# Minibinder trials against a Rotaria cupin domain

The target is a cupin type-1 domain-containing protein from Rotaria.

Target sequence: MSSTTSKPINIVFSRNEPRLRKRTTCGDLYTLTSNEFPILKNLSIQRLALQVGGVREPHWHGNANKIIYCLSGSALITIVGNQGEYNTFGITVGQAFFVPSGYAHHVENVRKDAISEFIIGLSHELPEEFNFSMTFGPMSDKVLGNTFRLH

Starting binder: MSKISKEINKLMKAIAAELLIMLDDDDERAEEILDKIVDIFHKAFGMTDEEKDELKKHNRKVLKKMRKKAKKDKDGDPVLKITEDEFEELD

In silico complex, binder last:
Amino acid sequence: MSSTTSKPINIVFSRNEPRLRKRTTCGDLYTLTSNEFPILKNLSIQRLALQVGGVREPHWHGNANKIIYCLSGSALITIVGNQGEYNTFGITVGQAFFVPSGYAHHVENVRKDAISEFIIGLSHELPEEFNFSMTFGPMSDKVLGNTFRLH
Amino acid sequence: MSKISKEINKLMKAIAAELLIMLDDDDERAEEILDKIVDIFHKAFGMTDEEKDELKKHNRKVLKKMRKKAKKDKDGDPVLKITEDEFEELD
Repeated sequence: MSSTTSKPINIVFSRNEPRLRKRTTCGDLYTLTSNEFPILKNLSIQRLALQVGGVREPHWHGNANKIIYCLSGSALITIVGNQGEYNTFGITVGQAFFVPSGYAHHVENVRKDAISEFIIGLSHELPEEFNFSMTFGPMSDKVLGNTFRLH
Repeated sequence: MSKISKEINKLMKAIAAELLIMLDDDDERAEEILDKIVDIFHKAFGMTDEEKDELKKHNRKVLKKMRKKAKKDKDGDPVLKITEDEFEELD
């Protein structure tokens, strides 16, 4: 029988918490999962700040639904559904949208003069992420050319 | 409280903490944003009017408690350091 004595886990919410930040070419993505905050069962949180001209590349989550709320700025969104269905639409401050699990989507900051910021909720404590570069990067030029008819 | 309400409450507390950090001392704006997010949940997920109203009241109480616990770092930016027990006990 193992002995379990542990200190309380402290979570730090701060603008620049380095343990949660991933700097990307499009801006900053902060992710809080059950790895950092174990009470987050069935839930994780992200903050996304897109630089001018920044794009959150096409991606999807295999195990999580997502809600995205625009805190500042504005964005162009594309959500790709089943069998080639898709929607492209704009959002601005105060608007949100829902992305079902498995639906690929991308977010483009359309402000020419400001970052665009979002709060994101995901319905899983350790969301899977699949993105365009990881999915298509290993594919041969022949597979990509035939798939997208880029001869 | 239903399972759905418990999960939504947990999400709202996490969002409130993030808004507190992002909006500095502008808690009135944070409250307005939390209200808007609750309205979105009400429309999208079939939350009752009573659940909506109670969640909005709860969010205001949570934000006030978090503001009292928050500190400033060396750059003057807000920081909220909280244990899991403290987070769960926010009501």

Every structure and binding effect here is a computational prediction, not a measurement.

## Trial 1: E to Y at position 18, I to M at position 82

Binder E18, in helix 1, forms a salt bridge with target R47, and loop residue I82 shares a backbone hydrogen bond with target I11. Both touch target F13. In a word, the prediction for this pair is worse.

No reliable bound arrangement emerges. Losing the charge opposite target R47 may contribute, but the two changes cannot be separated. The starting design remains the running best.

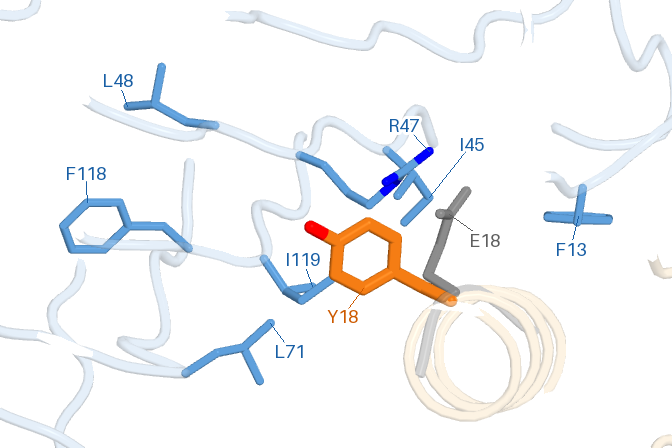
E to Y at position 18, overlaid on the earlier pose, with the old side chain gray, the new one orange, and target residues including F13 and R47 blue. Each close-up shows one of several predicted models, with close polar atoms joined by dashes; the text goes by what most predictions agree on, which may be fewer bonds.

## Trial 2: I to F at position 15

Binder I15, in helix 1, rests against target I119. Note on this change: predicted binding goes up sharply.

F15 keeps that contact and adds target I45, I120 and G121, while binder E18 also reaches I45. The larger ring probably covers this nonpolar strand surface more fully than isoleucine can. The change is kept.

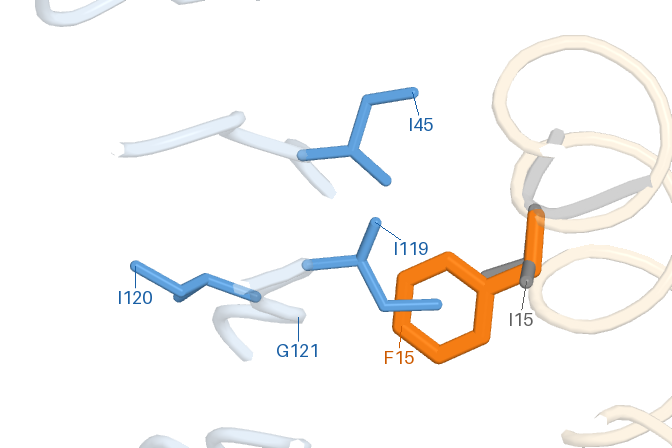
I to F at position 15, with target I45, I119, I120 and G121.

## Trial 3: A to L at position 14, I to V at position 21

In helix 1, binder A14 touches target I45, while binder I21 meets target F13 and S14 and hydrogen-bonds through its backbone to R15. Within the binder, these changes increase predicted affinity for the target.

L14 spans target F37, L40, L43 and I45, and V21 preserves the old contacts. Leucine filling a hydrophobic space is the likelier explanation, though it is not tested alone. Both changes carry forward.

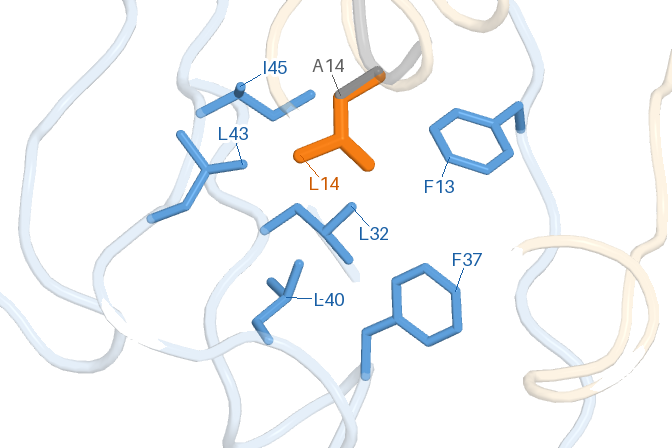
A to L at position 14, with target F37, L40, L43 and I45.

## Trial 4: F to I at position 15, M to H at position 22

Binder F15 covers target I45 and I119 through G121; farther along helix 1, M22 lies against target R47 and L71. Compared with the running best, this binder shows a large loss of predicted affinity.

I15 retains only target I119, and H22 merely grazes target R15 and R47. Undoing trial 2 probably explains part of the loss, and rigid, polar histidine may replace methionine poorly. Neither change is kept.

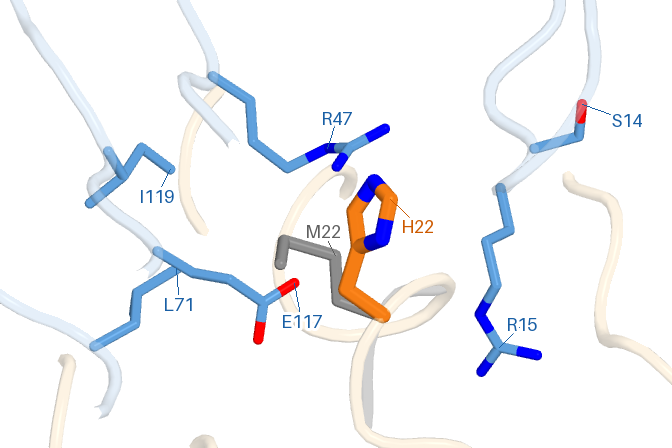
M to H at position 22, with target R15, R47 and L71.

## Trial 5: L to Y at position 19, E to Q at position 88

Binder L19, in helix 1, contacts target L71 and I119; binder E88, in helix 4, contacts target I39. In terms of predicted binding, the pair is a long step backward from the running best.

Both new residues keep those partners, but other contacts disappear, including binder F15 with target G121 and the backbone bond from binder V21 to target R15. The bulkier tyrosine may displace helix 1. Both changes are dropped.

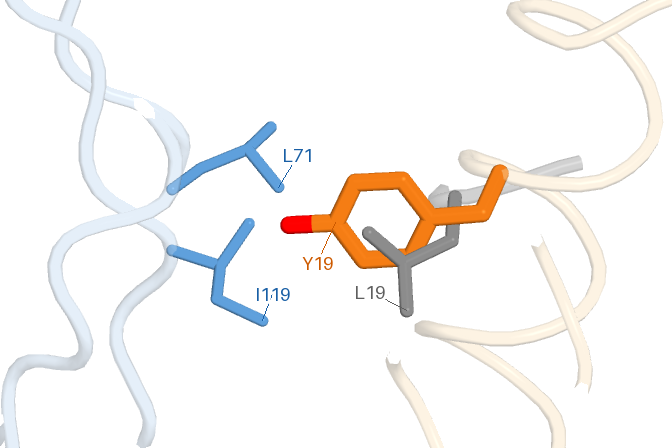
L to Y at position 19, with target L71 and I119.

## Trial 6: E to W at position 84, F to L at position 87

In helix 4, binder E84 hydrogen-bonds to the target backbone at I9 and I39 and lies along F37 through I39. Binder F87 also touches target F37. Together, the changes weaken modelled binding.

W84 meets target F37, I39 and L40 without either hydrogen bond, and L87 has no consistent partner. Binder L14 also loses target F37 and L40, suggesting disturbed packing around this loop. The running best stands.

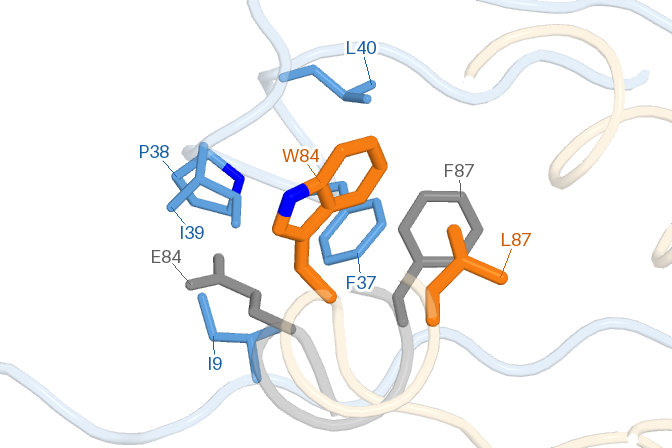
E to W at position 84 and F to L at position 87, with target I9, F37, I39 and L40.

## Trial 7: I to K at position 82, E to D at position 84

Binder I82 and E84 pair their backbones with target I11 and I9, and also touch target F13 and the F37 loop, respectively. Summed up briefly, the computed result is much worse.

The variant cannot be placed with confidence. Lysine may bring charge into a nonpolar contact, and aspartate may be too short to reach the backbone of target I39. Neither is retained.

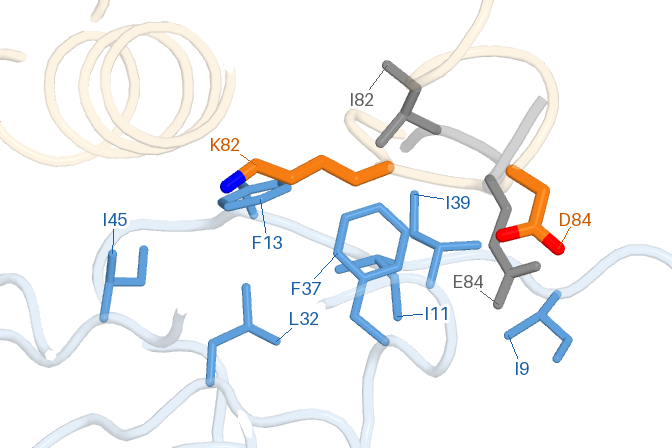
I to K at position 82 and E to D at position 84, overlaid on the earlier pose, with target I9, I11, F13 and I39.

## Trial 8: L to S at position 14, L to A at position 19

Binder L14 sits among target F37, L40, L43 and I45, and binder L19 touches target L71 and I119. Note on this pair: expected binding drops steeply.

No dependable complex is predicted. Shrinking both leucines probably strips too much hydrophobic surface from helix 1. The leucines stay.

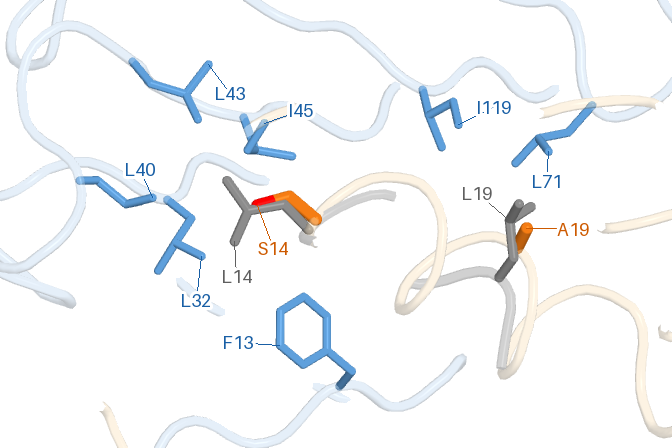
L to S at position 14 and L to A at position 19, with target L40, L43, I45, L71 and I119.

## Trial 9: A to D at position 17, I to W at position 37

Binder A17, in helix 1, faces target F13; binder I37, in helix 2, faces target Y69. These changes greatly decrease the binder's predicted affinity.

The bound geometry is too uncertain to assign contacts. A carboxylate against an aromatic ring or crowding by tryptophan could each be responsible. Both are discarded.

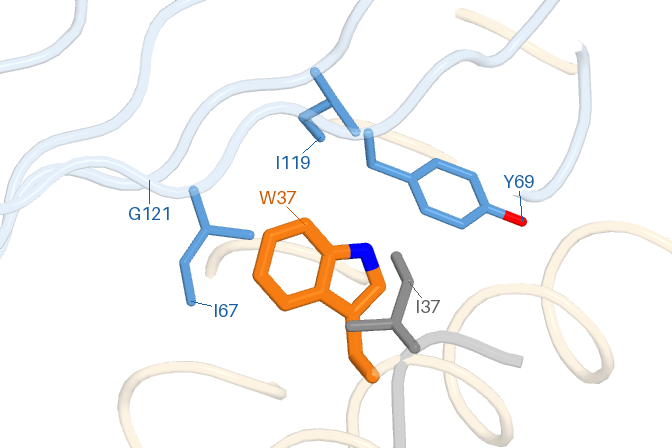
I to W at position 37, with target I67, Y69, I119 and G121.

## Trial 10: D to Y at position 24, F to Q at position 87

Binder loop residue D24 forms a salt bridge with target R15, and binder F87 leans on target F37. Relative to the running best, the variant shows a loss of computed affinity.

Y24 and Q87 touch the same partners, but the salt bridge is gone, as is the backbone bond from binder V21 to target R15. Binder L14 also loses target L40. Either the missing charge or the missing ring at position 87 could matter. The running best is unchanged.

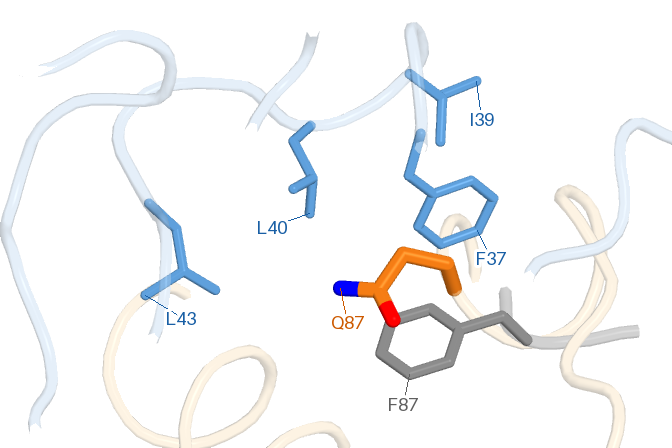
F to Q at position 87, with target F37, I39, L40 and L43.

## Trial 11: D to Y at position 24, E to M at position 84

Binder D24 pairs with target R15, while binder E84 contacts target I9 and F37 through I39. For predicted binding, this is neither a clear gain nor a clear loss.

Y24 rests on target R15, which loses its salt bridges to binder positions 24 and 77. M84 keeps the packing and the backbone bond to target I9, losing only the bond to I39. Unless the changes offset each other, both charges seem dispensable, which points toward position 87 in trial 10. Neither change is adopted.

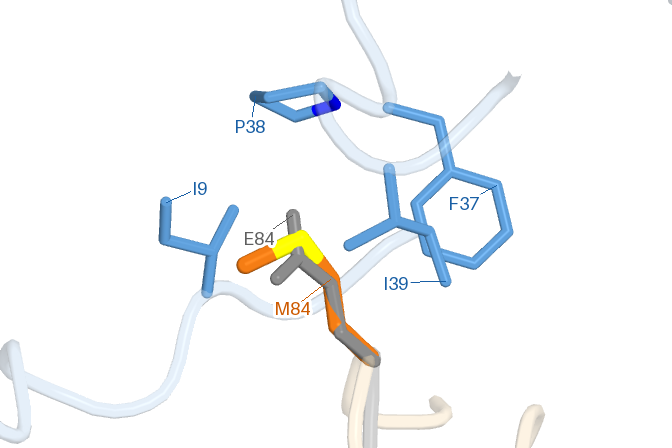
E to M at position 84, with target I9, F37, P38 and I39.

## Trial 12: D to E at position 24, F to L at position 87

Binder D24 again starts against target R15, and binder F87 against target F37. The two changes weaken predicted binding.

E24 only brushes target R15. L87 still meets target F37, but binder L14 loses target L40. Every variant replacing F87 has fared worse, suggesting a preference for its aromatic ring, although each carries a second change. Both changes are set aside.

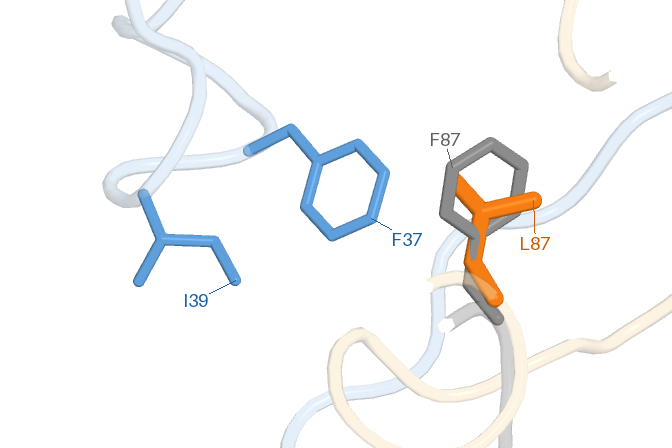
F to L at position 87, with target F37 and I39.

## Trial 13: L to A at position 14, E to Q at position 88

Binder L14 contacts target F37, L40, L43 and I45; binder E88 contacts target I39. One word for the predicted effect is worse.

A14 reaches only target I45, while Q88 keeps its partner. Binder K10 picks up target K41 and L43, apparently without compensating. Read with trial 3, this supports leucine at position 14, though a cost from Q88 remains possible. Neither is kept.

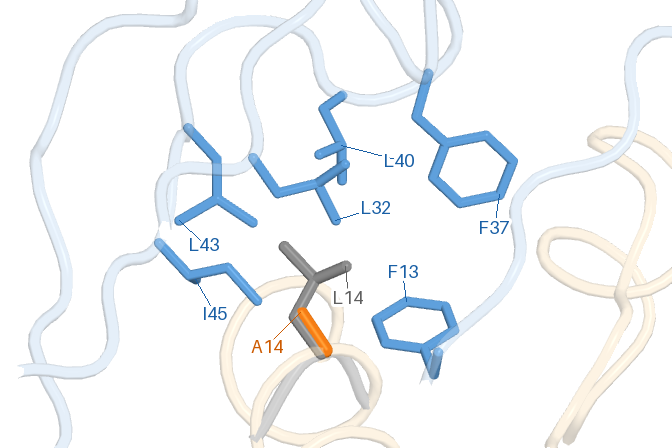
L to A at position 14, with target F37, L40, L43 and I45.

## Trial 14: F to G at position 15, K to M at position 36

Binder F15 lies over target I45 and I119 through G121; binder K36, in helix 2, touches target Y69. Note on these changes: computed binding falls a long way.

No trustworthy placement results. Glycine removes the ring favored in trial 2 and tends to destabilize helices, making it the likelier cause. The running best holds.

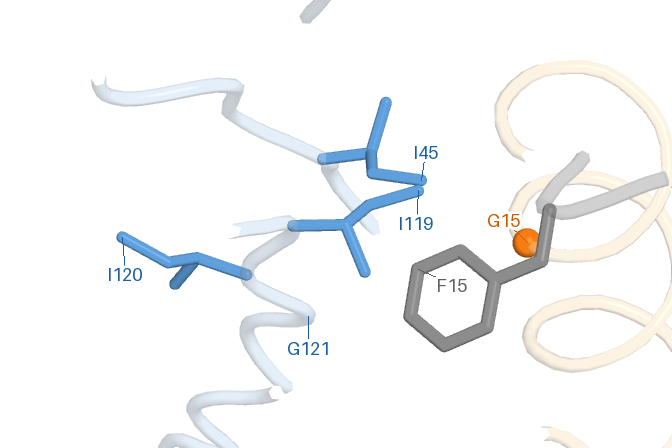
F to G at position 15, with target I45, I119, I120 and G121.

## Trial 15: E to L at position 7, D to E at position 77

Binder E7, early in helix 1, has no stable target contact; binder D77, in strand 2, forms a salt bridge with target R15. Together, these changes increase the binder's expected affinity.

L7 settles against target N42 and L43, binder K10 regains L43, and E77 preserves the salt bridge. Leucine plausibly extends the helix's hydrophobic face, though glutamate's longer reach may also help. Both carry forward.

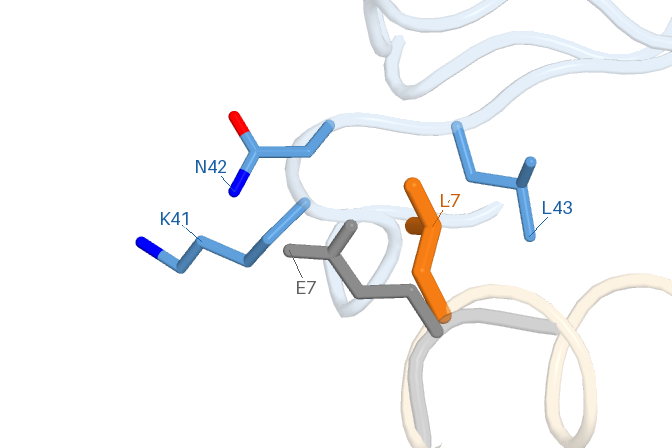
E to L at position 7, with target K41, N42 and L43.

## Trial 16: F to M at position 41, K to E at position 81

Binder F41, in helix 2, touches target I67; binder loop residue K81 touches target N10. Against the running best, this binder shows a gain in predicted affinity.

M41 adds target F98, E81 adds target P8 and I9, and binder I40 gains target A96. Binder E18 and E84 lose some packing. Flexible methionine may fit the strands better, or the loop may sit closer to the target's N-terminal segment. Both changes are kept.

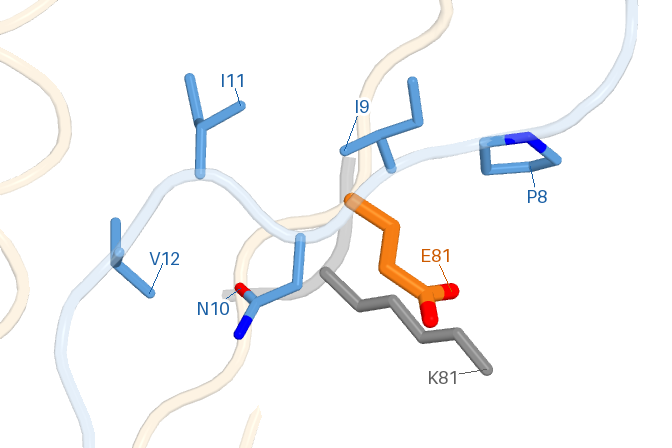
K to E at position 81, with target P8, I9 and N10.

## Trial 17: K to T at position 36, M to L at position 41

In helix 2, binder K36 meets target Y69, and binder M41 bridges target I67 and F98. In modelled binding, the pair is a step backward from the running best.

T36 keeps target Y69, but L41 misses target F98, and binder L19 and M22 lose target L71. Branched leucine may lack methionine's reach, and threonine is less favorable in helices. Neither is retained.

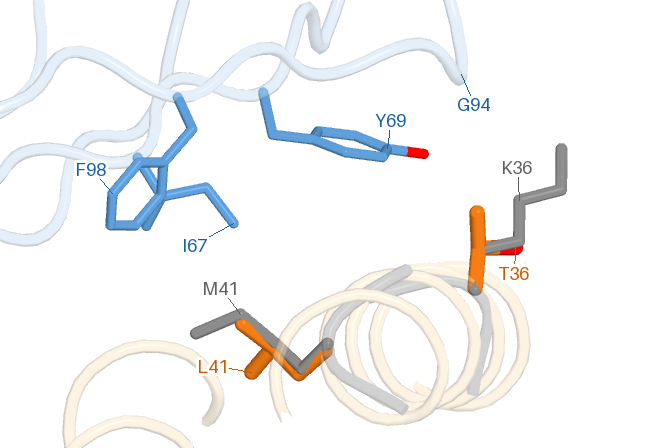
K to T at position 36 and M to L at position 41, with target I67, Y69 and F98.

## Trial 18: S to A at position 5

Binder S5, near the start of helix 1, makes no lasting target contact. The change leaves predicted binding about the same.

A5 also has no steady partner, which probably explains the result despite a few contact shifts elsewhere. Serine stays.

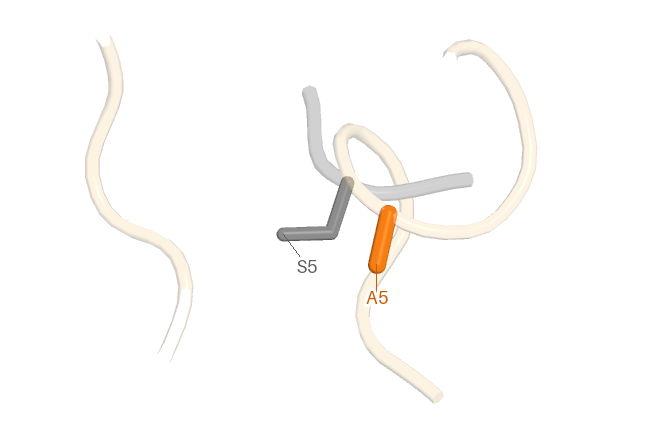
S to A at position 5, with no target residue near enough to draw.

## What this target wants from a binder

The overall best is the design from trial 16, with a confidently modelled interface and much better predicted binding than the start. Its new residues are L7, L14, F15, V21, M41, E77 and E81.

Final binder: MSKISKLINKLMKLFAAELLVMLDDDDERAEEILDKIVDIMHKAFGMTDEEKDELKKHNRKVLKKMRKKAKKDKDGEPVLEITEDEFEELD

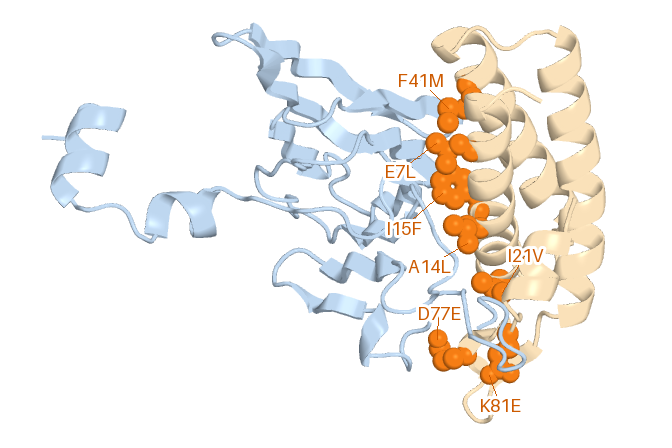
The final complex, with the target pale blue, the binder pale orange, and side chains that differ from the start as orange spheres.

The predictions favor a well-filled hydrophobic face on helix 1. The clearest preference is phenylalanine at position 15, over target I45 and I119 through G121, the only gain traced to a single change. Paired changes support leucine at position 14 beside the target's F37 loop, at position 7 against target L43, and at position 19 against target L71. Binder E18 supplies a negative charge opposite target R47, with flexible M22 alongside.

On helix 2, the favored design places isoleucines around target Y69 and methionine at position 41 between target I67 and F98. Farther along, it sets acidic E77 against target R15, pairs the backbone of positions 80 and 82 with the target's N-terminal segment, and keeps aromatic F87 on target F37. Position 84 appears to accept a long, unbranched side chain, charged or not.

The predictions argue against shrinking positions 14 and 15, adding bulky rings at 18, 19, 37 or 84, introducing charge at 17 or 82, and removing the ring at 87. Most of these cautions come from paired changes, so their assignment to individual positions remains an inference.